# Nanobody substitutions against ribosomal protein bS16

The target was the bacterial small ribosomal subunit protein bS16.

Target sequence: MAVKIRLTRIGRHKDPFYRIVAADSRYARDGRYIEQIGYFDPQNGVENATIDEELALKWLNLGAQPSDTVKAVFKAKGLNAKHAGVEDKKPAKKAAKKVEEK

Starting nanobody, numbered sequentially along the chain: EVQLVESGGGLVQPGRSLTLSCAASGFNVSGNDMGWYRQAPGKQRELVAAIEFKRKTYADSVKGRFTISRDNAKNSIYLQMNSLRPEDTALYYCAKIRIVTVNGRPSFEADYWGQGTQVTVSS

Folding the sequences together gives this model.
């Protein structure tokens, strides 16, 4: 079973915004998902996305593949600091959970 | 362990207002879809209001009178109910919801419910 971390659109018209979800790759893009990780509003920029960091790290540790936009969100939030080598570049201390380095 | 605790229900006269509160634990309301449902005696439970980030959705019967809101700092959602009518009498439930597809159309499904708070609108 391949799991993706992707966006599903909520907003319409001139105000698009999205859920960030973990979903089985077999599900329709805007259909069922396994777990919601947060929200992303492009007007607020990737740095201000709402992310449950523990859930995001859980799914990354399980091998879920984020979409390009989700990768940008995770990078901006510094989620790669504890998940060494998942993204090309990571802030070393952004994870705030510096006691967990195993 | 997801928990939802509703409060603020009571007996009020028609035309008055109430604010329902729902305190959540076990997850953050800021990153999740939430809703209010109600069930009147002898009727099926119905969605009253939903909040998806900044998008708010209302049943036609309450549109313009009820407002859903979220307080991320208190991990709570609220339902402001104005101009109450006898037909608003029901047990009101807070729910953590998700979007699903039914026959190609989006719909809400509740994953967790609270115990409910009773609202009675009567002279």

All structures and effects described here came from comparing computed models of the interface, and none was measured.

## CDR1 and CDR2 around target Y39, F17 and R19

The candidate carrying N32->W and T101->N was predicted to bind less tightly than the starting design. Binder N32, in CDR1, had made a backbone hydrogen bond to target Y39, while T101, in CDR3, had only grazed target D30 and G31. The variant could not be placed reliably on the target, and neither substitution could be blamed alone.

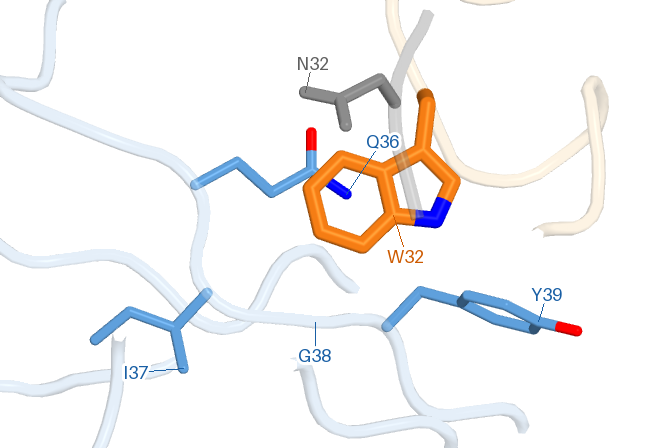
N32->W near target Q36, G38 and Y39, with the old side chain gray, the new one orange and target residues blue. Throughout, dashed lines are the polar contacts of just the one model drawn; only those that persist from model to model count as bonds in the text.

F53->G, in the binder's CDR2, weakened predicted binding. The phenylalanine had rested against target F17, Y39 and D41 and made a backbone hydrogen bond to Y39. With glycine no dependable binding position emerged, suggesting that the ring helped seat the loop.

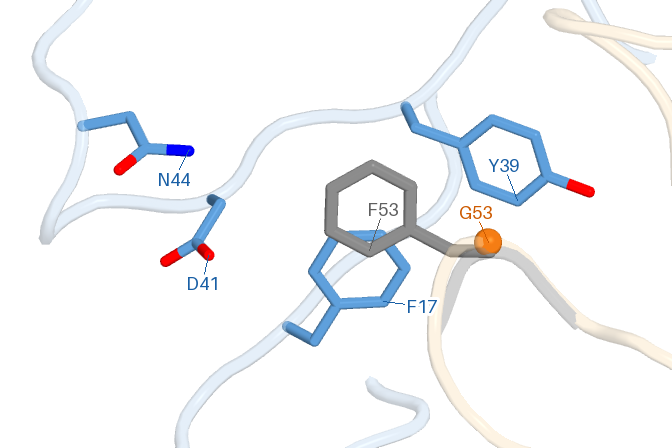
F53->G beside target F17, Y39, D41 and N44.

Introduced into the starting design, E52->W produced a loss in modelled binding. Binder E52 had formed a salt bridge with target R19 and leaned on target I10. The variant's placement was uncertain, but a bulky, neutral tryptophan could not have supplied that charge pairing.

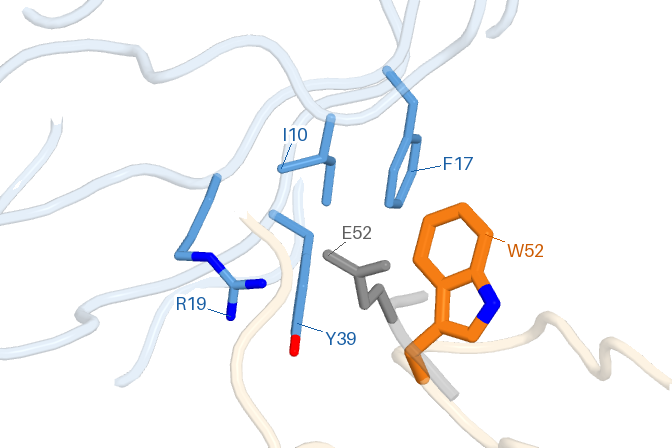
E52->W among target I10, F17, R19 and Y39.

For K54->R, the predicted verdict was favorable, and this candidate became the working design. Like lysine, arginine at this CDR2 position formed salt bridges with target D15 and D41 and lay against F17. Its broad, flat charged group may have suited these partners better, although the unchanged local contacts did not explain the gain. Elsewhere, binder R98 added a hydrogen bond to the backbone of target I34.

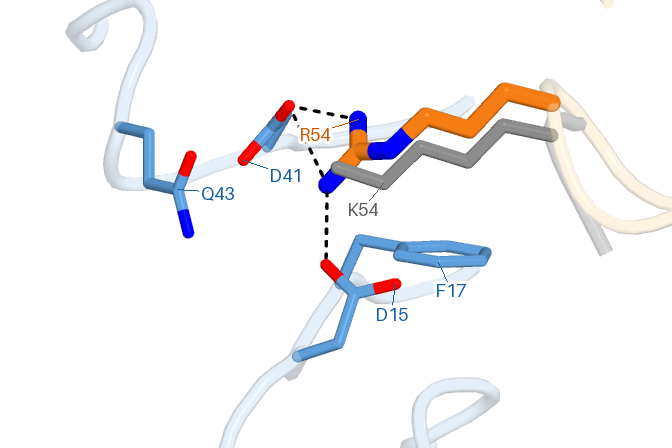
K54->R with target D15, F17, D41 and Q43.

The E52->D candidate was expected to bind far less tightly than the working design. Aspartate kept the negative charge, yet no trustworthy complex was obtained. Being one carbon shorter than glutamate, it may have been unable to reach target R19 from the same backbone position.

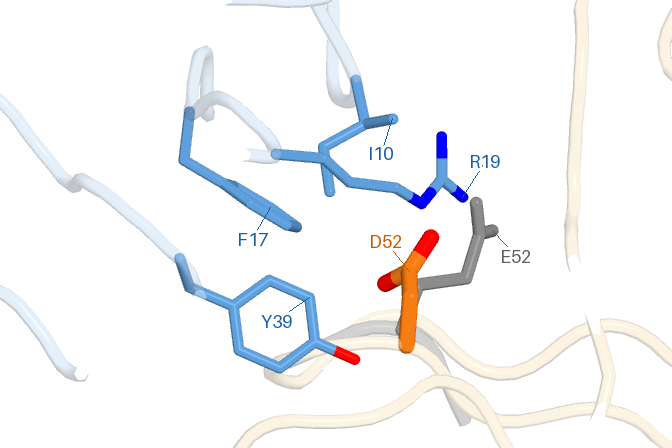
E52->D near target I10, F17, R19 and Y39.

## CDR1 beside target T50 to D52, and CDR3 at target Y33

G31->T, in the binder's CDR1, strengthened predicted binding and was carried forward. Glycine had offered only a backbone hydrogen bond to target Q36. Threonine preserved it and also settled against target G38, T50, I51 and D52, so its small branched side chain appeared to fill space that glycine had left empty.

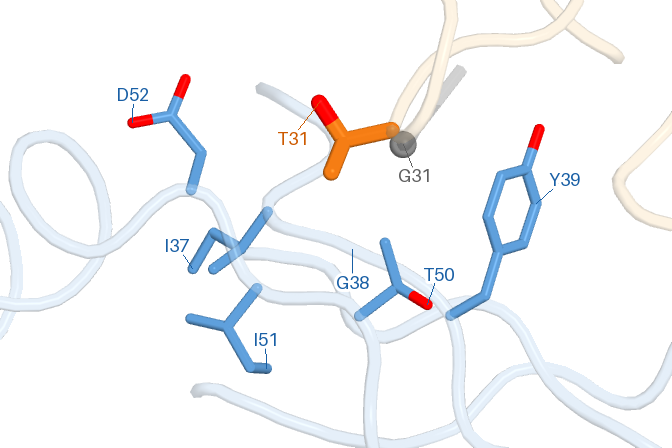
G31->T beside target G38, T50, I51 and D52.

Placed in the working design, R98->N produced a large loss in computed binding. The CDR3 arginine had hydrogen bonded to the backbone of target Y33 and I34 while lying against Y33. Asparagine still touched that tyrosine and made a hydrogen bond to it, but the bonds to the target backbone were gone. Arginine's reach and multiple donor groups probably accounted for the difference.

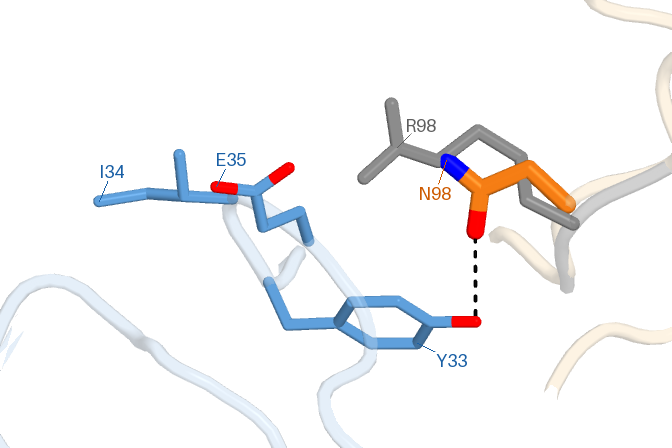
R98->N next to target Y33, I34 and E35.

On T31->N, the modelled binding verdict was unfavorable. Asparagine retained the backbone hydrogen bond to target Q36 and the contacts with T50 and D52, but no longer met G38 or I51. Threonine, which branches close to the backbone and carries a methyl group, seemed the closer fit.

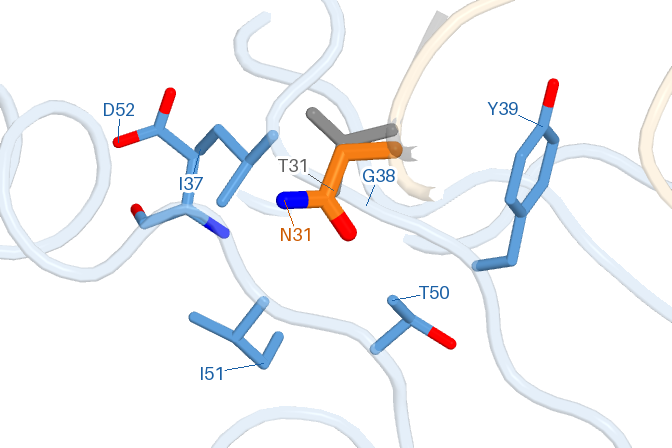
T31->N with target G38, T50, I51 and D52.

## CDR2 and CDR3 across target D41, R19 and Y33

The candidate combining R54->Y and I99->P was predicted to bind more tightly than the working design, and both substitutions were kept. Binder Y54 gave up the salt bridges to target D15 and D41, instead resting on F17 and D41 and hydrogen bonding to D41 and N44. In CDR3, proline kept isoleucine's contact with target R19 and added one with Y33. Binder N28 also gained a hydrogen bond to target D52. Either substitution, or both, could have supplied the benefit.

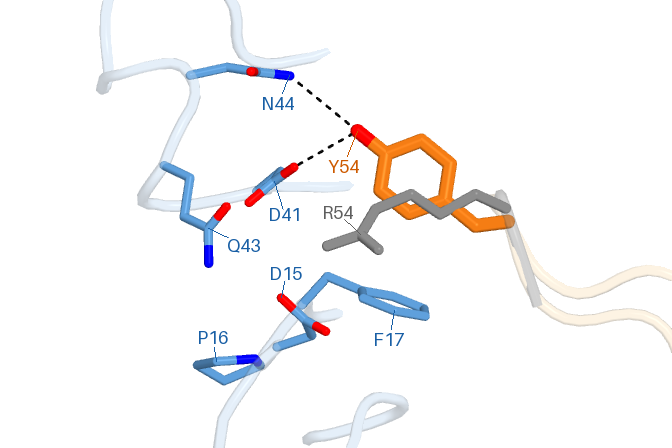
R54->Y among target D15, F17, D41 and N44.

E52->Y with P99->T in the binder greatly weakened predicted binding. Tyrosine touched target F17 in place of the salt bridge to R19, and threonine met target I10 in place of R19 and Y33. Binder R55 gained a salt bridge to target D15, but binder Y54, R55 and R98 lost their hydrogen bonds to target N44, I10 and Y33, respectively. The result agreed with the earlier replacements of E52, though the share due to P99->T remained unknown.

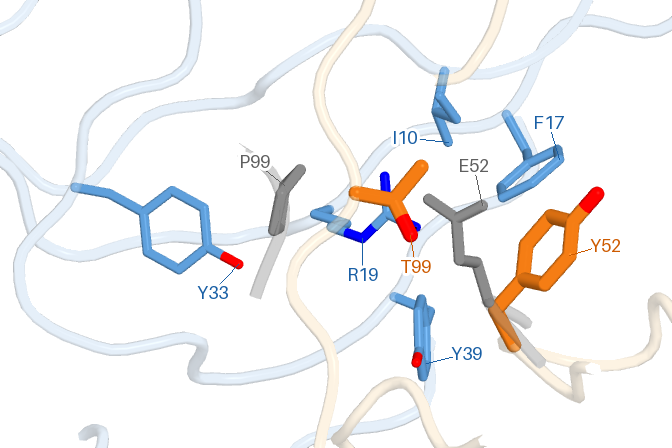
E52->Y and P99->T with target I10, F17, R19 and Y33.

## Binder position 53 against target F17 and Y39

Introduced into the working design, F53->V produced a large drop in expected binding. No reliable arrangement of the complex was found. Valine is hydrophobic but short and branched, and probably could not cover target F17, Y39 and D41 as the flat ring had.

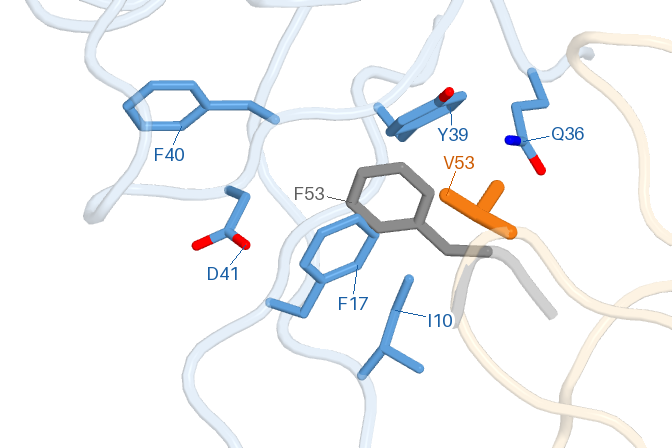
F53->V near target F17, Y39, F40 and D41.

For N28->T together with F53->G, the predicted verdict was unfavorable. Binder T28 only brushed target D52, to which asparagine had hydrogen bonded. Binder G53 kept the backbone bond to target Y39 but none of the ring's packing, and neighboring Y54 lost its hold on target D41 and N44. This suggested that F53 also supported its neighbor, although the two substitutions were not separated in this background.

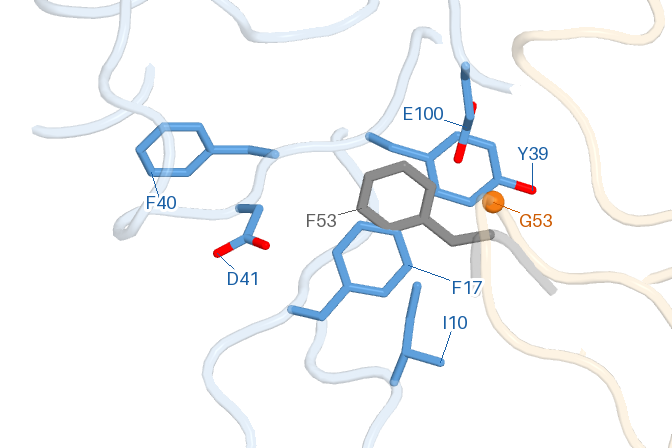
F53->G with target I10, F17, Y39 and D41.

The F53->Y candidate was expected to bind about as well as the working design, which kept phenylalanine. Tyrosine made the same contacts with target F17, Y39 and D41, including the backbone hydrogen bond. The ring appeared to be what mattered, and the added hydroxyl brought no evident benefit.

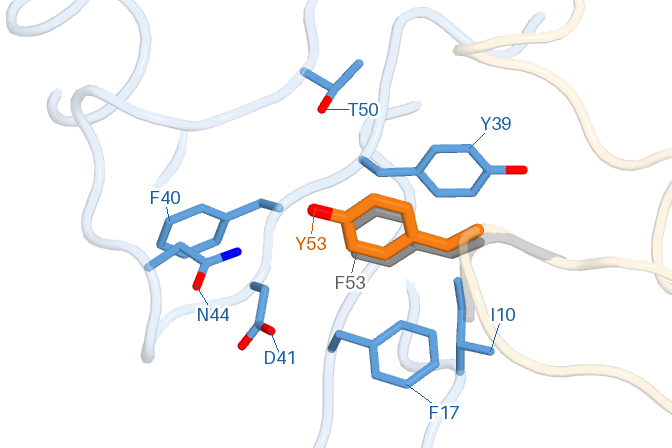
F53->Y beside target F17, Y39, D41 and N44.

F53->L in the binder sharply weakened modelled binding and left the nanobody without a well-defined position on the target. Alongside the valine and tyrosine results, this implied that the surface at target F17 and Y39 preferred an aromatic ring to hydrophobic bulk alone. The contacts did not explain why leucine and valine cost more than glycine had.

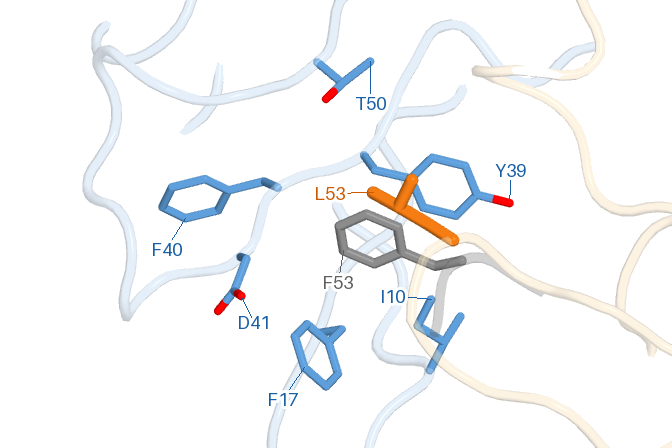
F53->L among target F17, Y39, F40 and D41.

## Binder positions 33 and 54 at target R19 and D41

In the working design, D33->E produced a large loss in predicted binding. The CDR1 aspartate had formed a salt bridge with target R19, plus backbone and side-chain hydrogen bonds to target Y39. The glutamate variant could not be positioned with any certainty. Since the charge was unchanged, the extra carbon probably upset a closely fitted polar network.

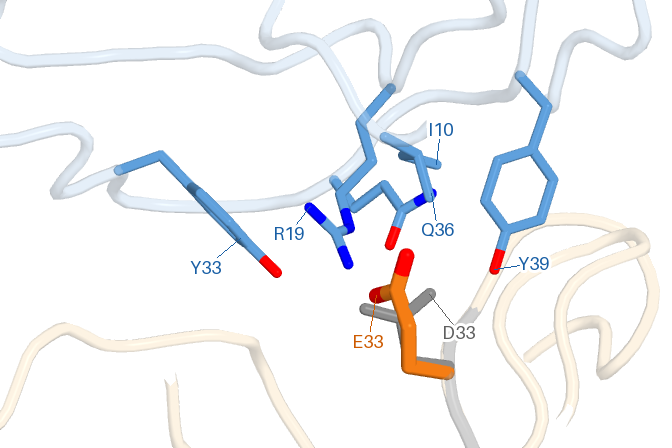
D33->E, laid onto the earlier design's pose, with target R19, Q36 and Y39.

For D33->I paired with Y54->K, the computed verdict was strongly unfavorable. Isoleucine made only glancing contact with target R19, Q36 and Y39, while lysine formed salt bridges with target D15 and D41 and lay against D15 and F17. Binder N32 and F53 lost their backbone bonds to target Y39, which binder E52 now engaged, and binder T31 lost touch with target I51. Binder R55 also came close to the like charge of target R19. Removing the aspartate plausibly drove this rearrangement, but the pairing left that unproven.

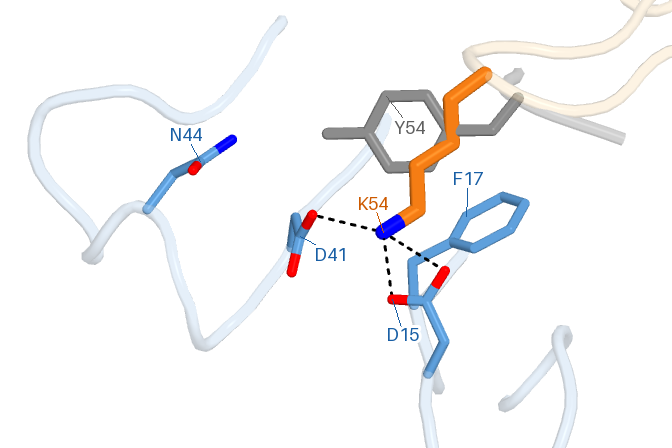
Y54->K near target D15, F17, D41 and N44.

The Y54->G candidate was predicted to bind far less tightly than the working design. Glycine made no lasting contact where tyrosine had engaged target F17, D41 and N44. Binder F53 also lost its contact with target D41, and binder R55 its hydrogen bond to the backbone of target I10. A substantial side chain here apparently helped hold this stretch of CDR2 in place.

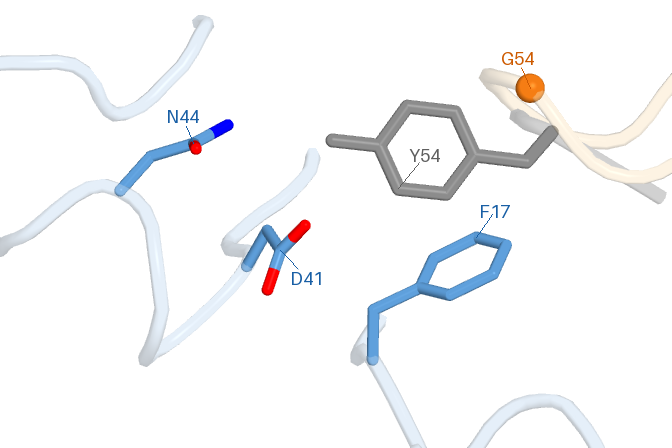
Y54->G beside target F17, D41 and N44.

## The interface as a whole

The best design carried G31->T, K54->Y (by way of arginine) and I99->P. It was predicted to bind far better than the starting nanobody, and its interface was modelled with confidence.

Best design: EVQLVESGGGLVQPGRSLTLSCAASGFNVSTNDMGWYRQAPGKQRELVAAIEFYRKTYADSVKGRFTISRDNAKNSIYLQMNSLRPEDTALYYCAKIRPVTVNGRPSFEADYWGQGTQVTVSS

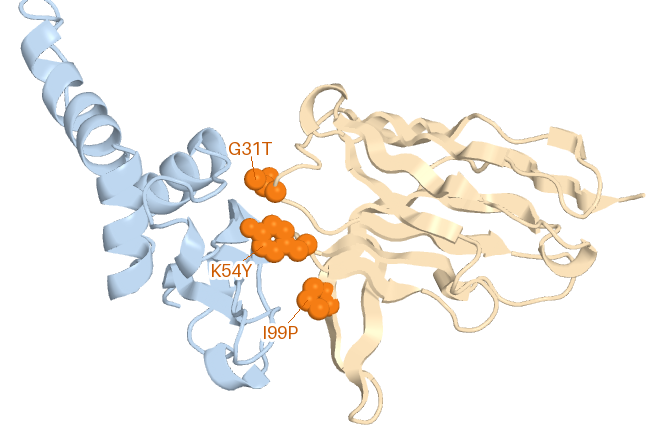
The whole complex, with the target pale blue, the binder pale orange and side chains that differ from the start as orange spheres.

The predictions favored a binder that met target R19 with two acids of particular lengths, aspartate at binder position 33 and glutamate at 52. They favored an aromatic ring at 53, either phenylalanine or tyrosine, against target F17 and Y39, and arginine at 98 to reach the backbone of target Y33 and I34. Backbone hydrogen bonds from binder residues 31 to 33 and 53 tied these loops to the target strand carrying Q36 and Y39.

Around that core, the models preferred threonine at binder position 31 to glycine or asparagine. Position 54 called for a large side chain able to lie on target F17 and make polar contact with D41. Arginine did better there than lysine, and tyrosine did best when accompanied by proline at 99, against target R19 and Y33.

The predictions argued against glycine at binder positions 53 and 54, aliphatic replacements for the ring at 53, a short amide at 98, and disturbing either acid. Even swaps between aspartate and glutamate were costly in the models, suggesting that side-chain length mattered along with charge.